# Designing an antibody against a bacterial CULT domain-containing protein

Target, a bacterial CULT domain-containing protein: MIRCRACGAPITRRAWAIRVRDAHEHTVFNPAGLVFRIGCFVEAPGVRPFGPRSTAFSWFPGHAWMVSACAGCGCHLGWLFLAEPSAPGAPARPPVFHGLVLDRLVEGAGDSPSTPSA

Starting antibody Fv, each chain numbered sequentially: VH: QVQLQESGPGLVKPSQTLSLTCSFSGFSLSTTLTAIGWIRQPSGKGLEWLAHISFNDRTQYNPSLKSRLTISKDTSKNQVSLKITSVTAADTAVYFCARLNLFIKAFEDWGQGTLVTVSS VL: DIQMTQSTSSLSASVGDRVTITCRASQDIGSELSWYQQKPGKAVKLLIYYASKLQSGVPSRFSGSGSGTDYTLTISSLQQEDFATYFCLQAYRLPYTFGQGTKLEIK

Backbone model:
Amino acid sequence: MIRCRACGAPITRRAWAIRVRDAHEHTVFNPAGLVFRIGCFVEAPGVRPFGPRSTAFSWFPGHAWMVSACAGCGCHLGWLFLAEPSAPGAPARPPVFHGLVLDRLVEGAGDSPSTPSA
Amino acid sequence: QVQLQESGPGLVKPSQTLSLTCSFSGFSLSTTLTAIGWIRQPSGKGLEWLAHISFNDRTQYNPSLKSRLTISKDTSKNQVSLKITSVTAADTAVYFCARLNLFIKAFEDWGQGTLVTVSS
Amino acid sequence: DIQMTQSTSSLSASVGDRVTITCRASQDIGSELSWYQQKPGKAVKLLIYYASKLQSGVPSRFSGSGSGTDYTLTISSLQQEDFATYFCLQAYRLPYTFGQGTKLEIK
């Protein structure tokens, strides 16, 4: 189980990791210059999308994004990516996936929130 | 322009409940990744985070005071309130409310603070 | 709980000096550290977030650095208005915790 580092709420599972644009992990930056190391997941039940859908500065061409927050504490955990309509015959792409900030996640062995020593 | 302002009783007797109100403007607590938090500072001492309430109505409390704290919001009035029960002289402090940006995880905007003295 | 330590409680410096204030975390906090300026009678002001990012409206003489457990705030050329107390905050893990503060006194 992969959990929110801040509050321990369950977020996703390693088994739901996927590759998008030939990688699971992507190092990206936003317009403010913050760098994120994100992992791509097909499912993330522990997040809630929030705010408007946007295509501005999308790291994944052909996908709009919505900010995703922890359902348990509200802290930012990543983005929901939603495929935009494409031209007939365009290459296939995942219709929906999650890009989650790996540094804001922790992998635990049990059901209880983990409190890592470092 | 973002503004936050604390209001409180100034003087509270021991064992009573301290009630504080944060009035805010210039942002929406419900439409951004935002929380309103309370931080206090006893005279000549450091800052202590007490609690915050997030855009998604979830609350977080400092465990050292958790049984005595209640944070709530009134979105229609743009207000967040904090109650501290069973106060003692150790609760004498300047109390700040602040806007927590949950994206960058920092307190972007602060009120000027309100002094609360617990004295008989 | 993560403890944040500012080992220097008070610093004296002159206008034009380069000043460095340190903050140490009791464990790795993933650069989720911010710096604040407190002046008497004024609202606390965010200076630096995410260890090194300058907040909008903050003069460029302020900068932050560090990673893991060791972080610094630097004022490259001290101005008279920089007389204040400076705090760090970790927001890596609840409860959020502040350093004890460093009071910067201008000679």

All structures and binding effects described here are computed predictions rather than measurements.

## Trial 1: heavy-chain S30D and L102T, light-chain R93Y

With the starting antibody as the template, what do aspartate in CDR-H1, threonine in CDR-H3 and tyrosine in CDR-L3 do?

Result: The variant scores far below the template and cannot be placed reliably. Originally, heavy-chain L102 lies against target G74 and C75, and light-chain R93 hydrogen-bonds to target R5's backbone. Disturbing either may matter more than changing heavy-chain S30, which has no stable contact.

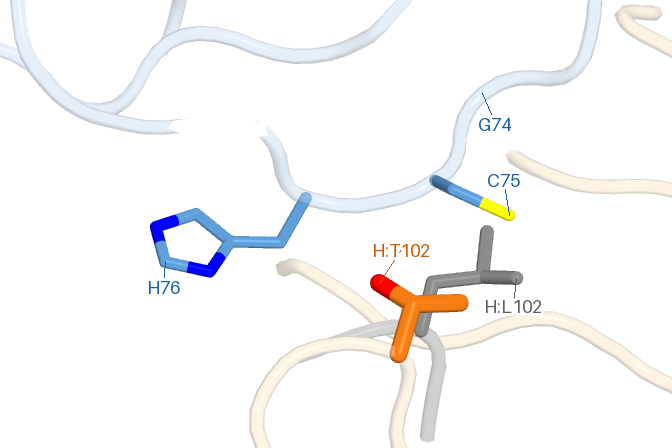
Heavy-chain L102T near target G74, C75 and H76, with the old side chain gray, the new orange and the target blue. Each close-up shows one of several predicted models, with close polar atoms joined by dashes; the description keeps to bonds found in a majority of the models.

## Trial 2: heavy-chain F55Y, light-chain Y50L

What if CDR-H2 gains a hydroxyl while CDR-L2 trades a ring for leucine?

Result: The pair is expected to reduce affinity sharply. In the template, heavy-chain F55 meets target F50 and G74, and light-chain Y50 meets target L34. These nonpolar fits may be shape-sensitive, though the variant's position is too uncertain to tell.

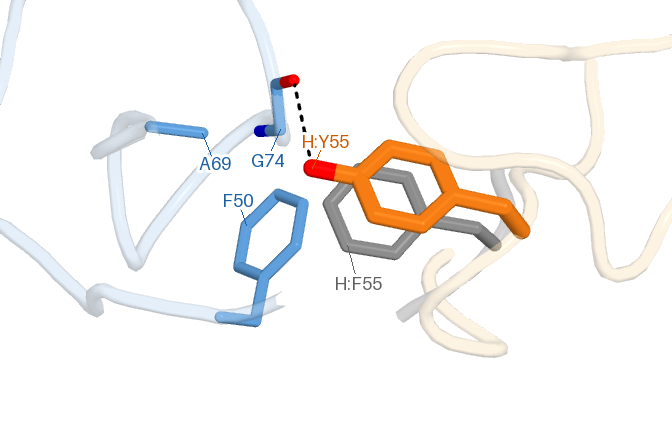
Heavy-chain F55Y near target F50, A69 and G74.

## Trial 3: heavy-chain L33T and F103E

How do polar side chains fare in place of hydrophobic ones in CDR-H1 and CDR-H3?

Result: This design scores far below the template, without a dependable pose. Heavy-chain L33 normally covers target V67 and H76, while heavy-chain F103 nestles against target L34, F36 and H76. Burying glutamate in that largely nonpolar patch is probably costly.

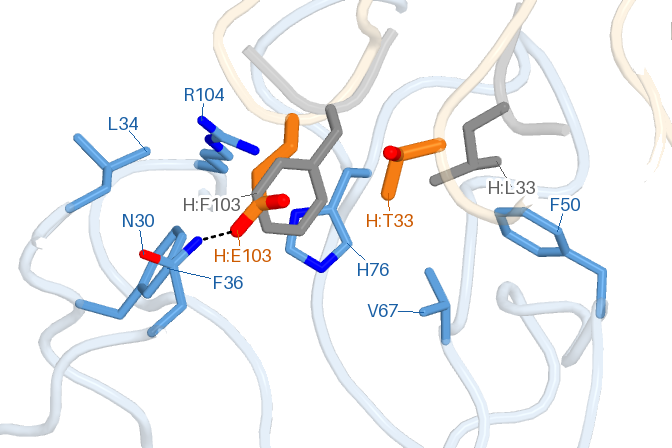
Heavy-chain F103E and L33T near target L34, F36, V67 and H76.

## Trial 4: heavy-chain L33P and F103M

What about nonpolar replacements at the same positions?

Result: They too are expected to reduce affinity greatly, and no clear pose emerges. Proline may distort the loop, and flexible methionine lacks phenylalanine's flat face.

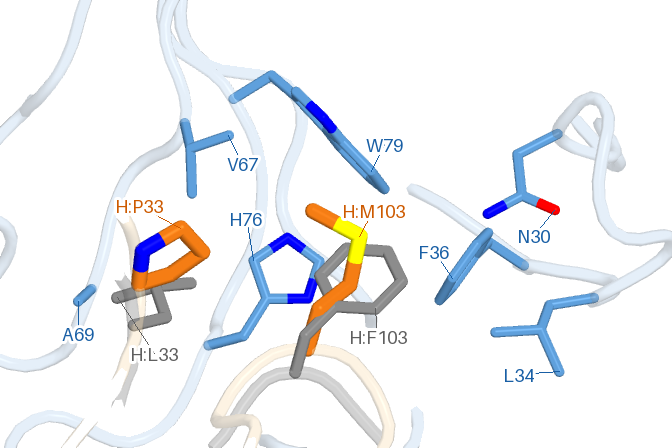
Heavy-chain F103M and L33P near target L34, F36, V67 and H76.

## Trial 5: heavy-chain F103D, light-chain Y50S

What happens when rings in CDR-H3 and CDR-L2 become short and polar?

Result: The design scores far below the template, its placement unresolved. Both original rings touch target L34, so the mutations probably leave that hydrophobic residue uncovered.

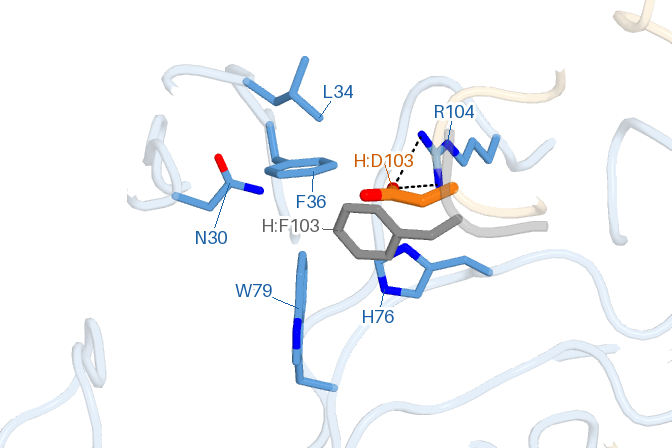
Heavy-chain F103D near target L34, F36 and H76.

## Trial 6: heavy-chain L33T, light-chain Q27T

How does a new threonine in each chain's first CDR fare?

Result: The variant scores below the template, again without a reliable pose. Light-chain Q27 has no lasting contact, which points tentatively to threonine covering target V67 and H76 less well than leucine.

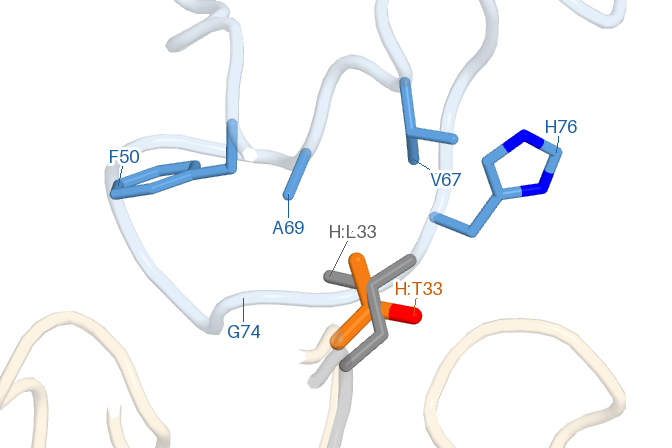
Heavy-chain L33T near target V67 and H76.

## Trial 7: heavy-chain F55I and N56Y, light-chain R93Q

What if CDR-H2's ring moves one position along and CDR-L3 becomes neutral?

Result: These mutations are expected to reduce affinity markedly, and the pose is uncertain. Heavy-chain N56 only grazes the target, so likelier causes include removing the ring beside target F50 or the arginine bonded to target R5's backbone.

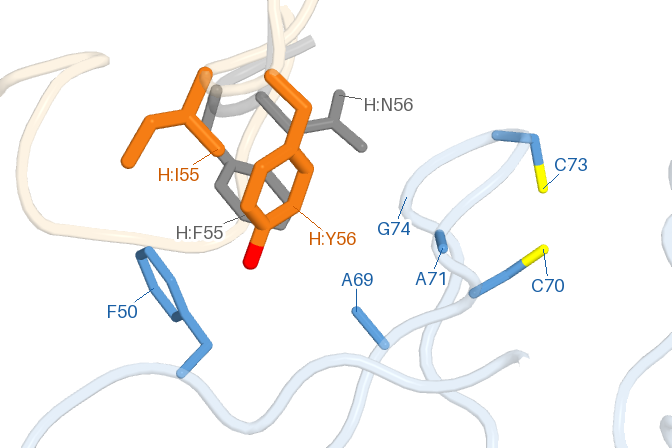
Heavy-chain N56Y and F55I, overlaid on the template's pose, near target F50, C73 and G74.

## Trial 8: heavy-chain R58K, light-chain E32S and A91S

What comes of lysine in CDR-H2 with serines in CDR-L1 and CDR-L3?

Result: The design scores above the template and replaces it. Heavy-chain K58 rests on target G72, as arginine did. Light-chain E32S removes a salt bridge to target R104, light-chain position 91 stays without a stable contact, and heavy-chain L33 leaves target V67. These contacts do not explain the gain.

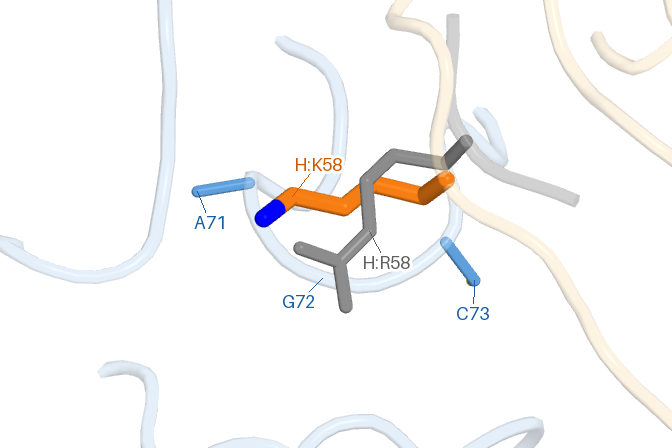
Heavy-chain R58K near target A71, G72 and C73.

## Trial 9: heavy-chain T32L and K105R

How do larger side chains in CDR-H1 and CDR-H3 fare?

Result: They are expected to enhance affinity, and both enter the template. Where threonine only brushed target F50, heavy-chain L32 presses against target F50 and V67, while heavy-chain L33 shifts from F50 back to V67. Heavy-chain R105 adds packing against target R104, though the like charges remain close. Greater burial plausibly explains the gain.

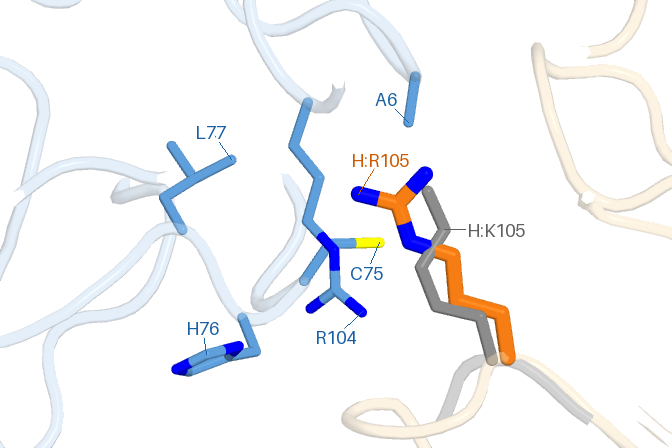
Heavy-chain K105R near target C75 and R104.

## Trial 10: heavy-chain L33S and Q60K

What follows from serine in CDR-H1 and another lysine in CDR-H2?

Result: The variant scores far below the template, with no trustworthy pose. Serine probably cannot replace leucine against target V67 and H76. Lysine may also disrupt heavy-chain Q60's hydrogen bond to target G72's backbone and its contact with target C73.

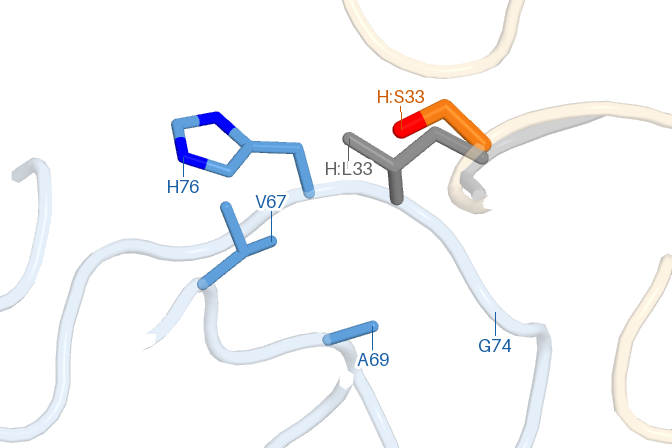
Heavy-chain L33S, overlaid on the template's pose, near target V67 and H76.

## Trial 11: heavy-chain L33S and L102Y

And if that serine comes with tyrosine in CDR-H3?

Result: This pairing is expected to reduce affinity steeply, and its placement is unclear. Tyrosine may crowd target G74 and C75, where leucine fitted, but the serine alone could be responsible.

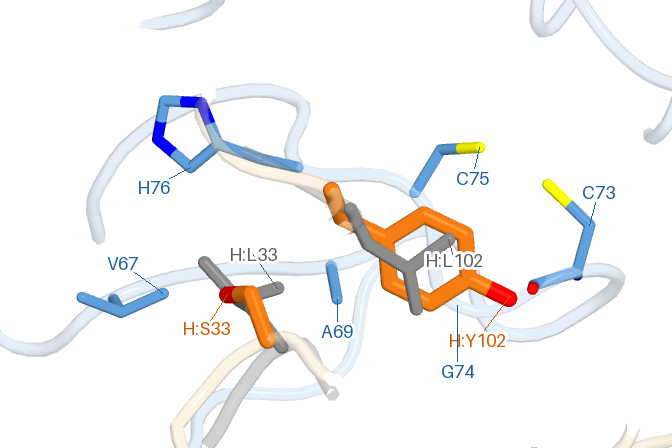
Heavy-chain L102Y and L33S, overlaid on the template's pose, near target V67, C75 and H76.

## Trial 12: heavy-chain S54A and R105E

What does reversing a CDR-H3 charge do, alongside removing a CDR-H2 hydroxyl?

Result: The design scores above the template and takes its place. Heavy-chain E105 forms salt bridges with target R5 and R104, where arginine faced a like charge. Light-chain S32 gains a hydrogen bond to target R5, and light-chain Y92 now bonds to R5 through its own backbone. The charge pairing probably outweighs two lost hydrogen bonds, from heavy-chain S54 to target C73 and heavy-chain L102 to target H76.

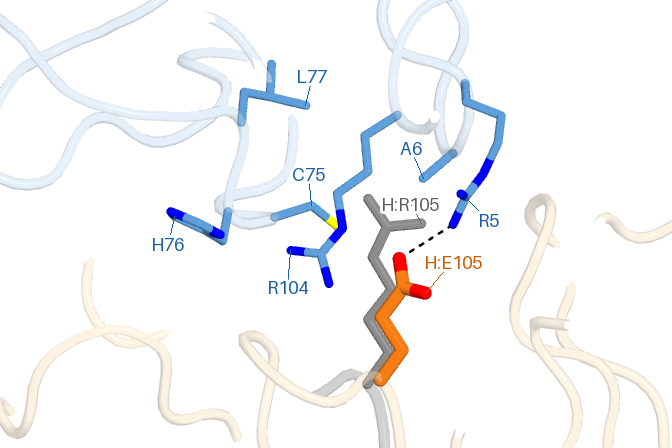
Heavy-chain R105E near target R5 and R104.

## Trial 13: heavy-chain L32A and F103N, light-chain S91G

What happens when side chains shrink in CDR-H1, CDR-H3 and CDR-L3?

Result: The mutations are expected to reduce affinity greatly. Heavy-chain A32 loses target V67 and scarcely reaches F50. Heavy-chain N103 hydrogen-bonds to target H76 but forfeits the ring's packing. Light-chain position 91 still only skims target R5, while light-chain S32 loses its bond there. Lost hydrophobic contact seems the likeliest cause.

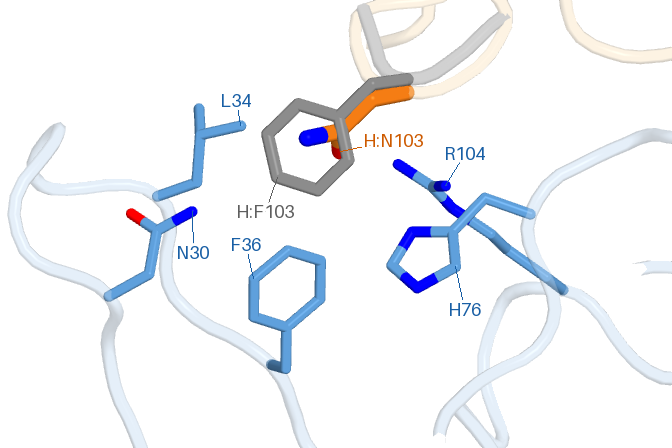
Heavy-chain F103N near target L34, F36 and H76.

## Trial 14: heavy-chain Q60L, light-chain L94V

How do leucine in CDR-H2 and valine in CDR-L3 fare?

Result: Together they score below the template. Heavy-chain L60 keeps target C73 and adds C7, but cannot hydrogen-bond to target G72. Light-chain L94 lay against target A6 and C7, with a backbone bond to A6, whereas valine merely grazes A6. Either loss could contribute.

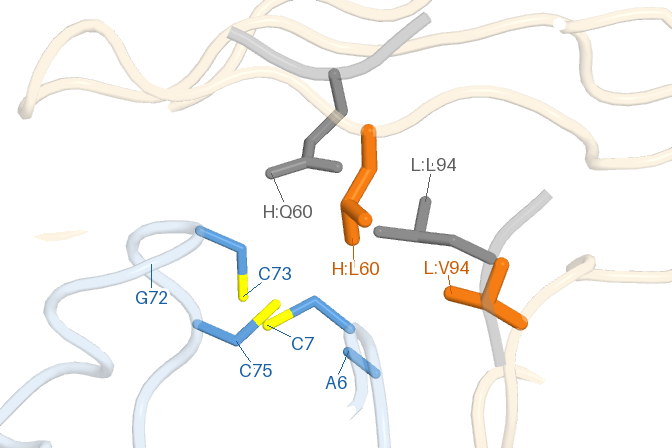
Heavy-chain Q60L and light-chain L94V near target A6, C7, G72 and C73.

## Trial 15: heavy-chain L33F, light-chain Y92E

What if CDR-H1 gains a ring and CDR-L3 a negative charge?

Result: The combination is expected to reduce affinity sharply. Heavy-chain F33 adds contacts with target A69 and C75, and light-chain E92 trades a backbone bond for a salt bridge to target R5. However, heavy-chain E105 loses its bridge to R5, heavy-chain F103 leaves target L34, and heavy-chain L102 shifts from target C75 to G74, regaining its H76 bond. The new contacts may come at CDR-H3's expense.

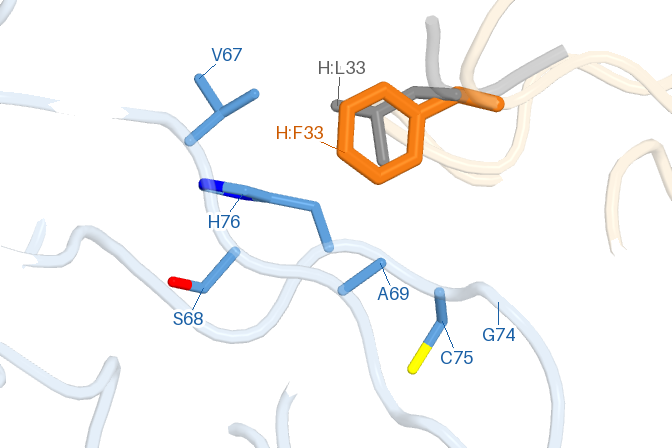
Heavy-chain L33F near target V67, A69, C75 and H76.

## Trial 16: heavy-chain A54S, N56R and E105L

What do serine and arginine in CDR-H2 do alongside leucine in CDR-H3?

Result: The variant scores far below the template. Heavy-chain L105 still touches target R104 but loses both salt bridges, probably the main cost. Heavy-chain R56 meets target F50 as asparagine did, and the restored serine finds no stable partner, although heavy-chain L102 recovers its backbone bond to target H76.

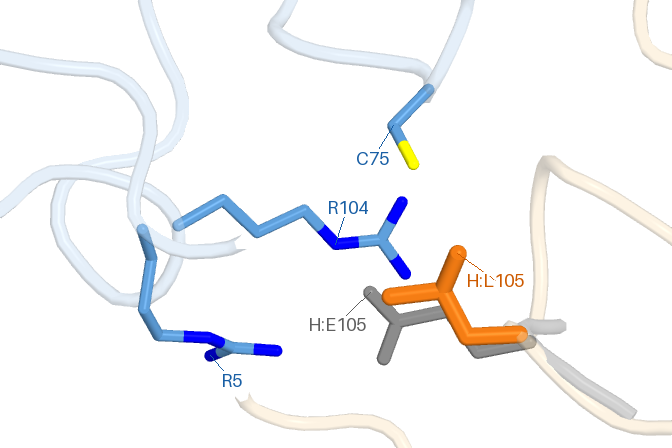
Heavy-chain E105L near target R5 and R104.

## Trial 17: light-chain Y50H and S91L

What about a smaller ring in CDR-L2 and more bulk in CDR-L3?

Result: The design scores about level with the template, which stays. Histidine gives up tyrosine's hydrogen bond to target R104 and most contact with target L34, and heavy-chain L102 leaves target C75. Light-chain L91 gains a bond from its backbone to target R5, which may compensate.

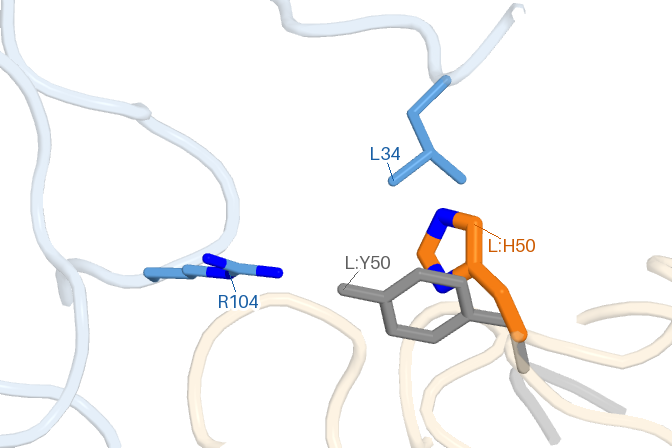
Light-chain Y50H near target L34 and R104.

## Heavy-chain T32L, S54A, R58K and K105E with light-chain E32S and A91S

The best design, from trial 12, scores far above the start, with moderate confidence in its predicted interface: VH: QVQLQESGPGLVKPSQTLSLTCSFSGFSLSTLLTAIGWIRQPSGKGLEWLAHIAFNDKTQYNPSLKSRLTISKDTSKNQVSLKITSVTAADTAVYFCARLNLFIEAFEDWGQGTLVTVSS VL: DIQMTQSTSSLSASVGDRVTITCRASQDIGSSLSWYQQKPGKAVKLLIYYASKLQSGVPSRFSGSGSGTDYTLTISSLQQEDFATYFCLQSYRLPYTFGQGTKLEIK

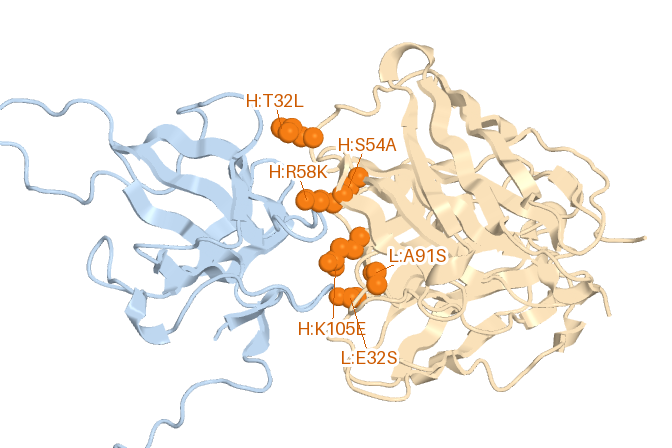
The final complex, target pale blue and antibody pale orange, with side chains that differ from the start as orange spheres.

Because mutations always come in groups, preferences at single positions are inferences. The predictions favor leucines at heavy-chain 32 and 33 over target F50, V67 and H76, and phenylalanine at heavy-chain 103 against target L34, F36 and H76. They also favor glutamate at heavy-chain 105, pairing with target R5 and R104.

Around this core, they favor keeping the rings of heavy-chain F55 and light-chain Y50 and Y92, the leucines at heavy-chain 102 and light-chain 94, and hydrogen-bonding heavy-chain Q60. They disfavor smaller or bulkier residues at heavy-chain 33, losing the ring at heavy-chain 103, and a positive or nonpolar side chain at heavy-chain 105.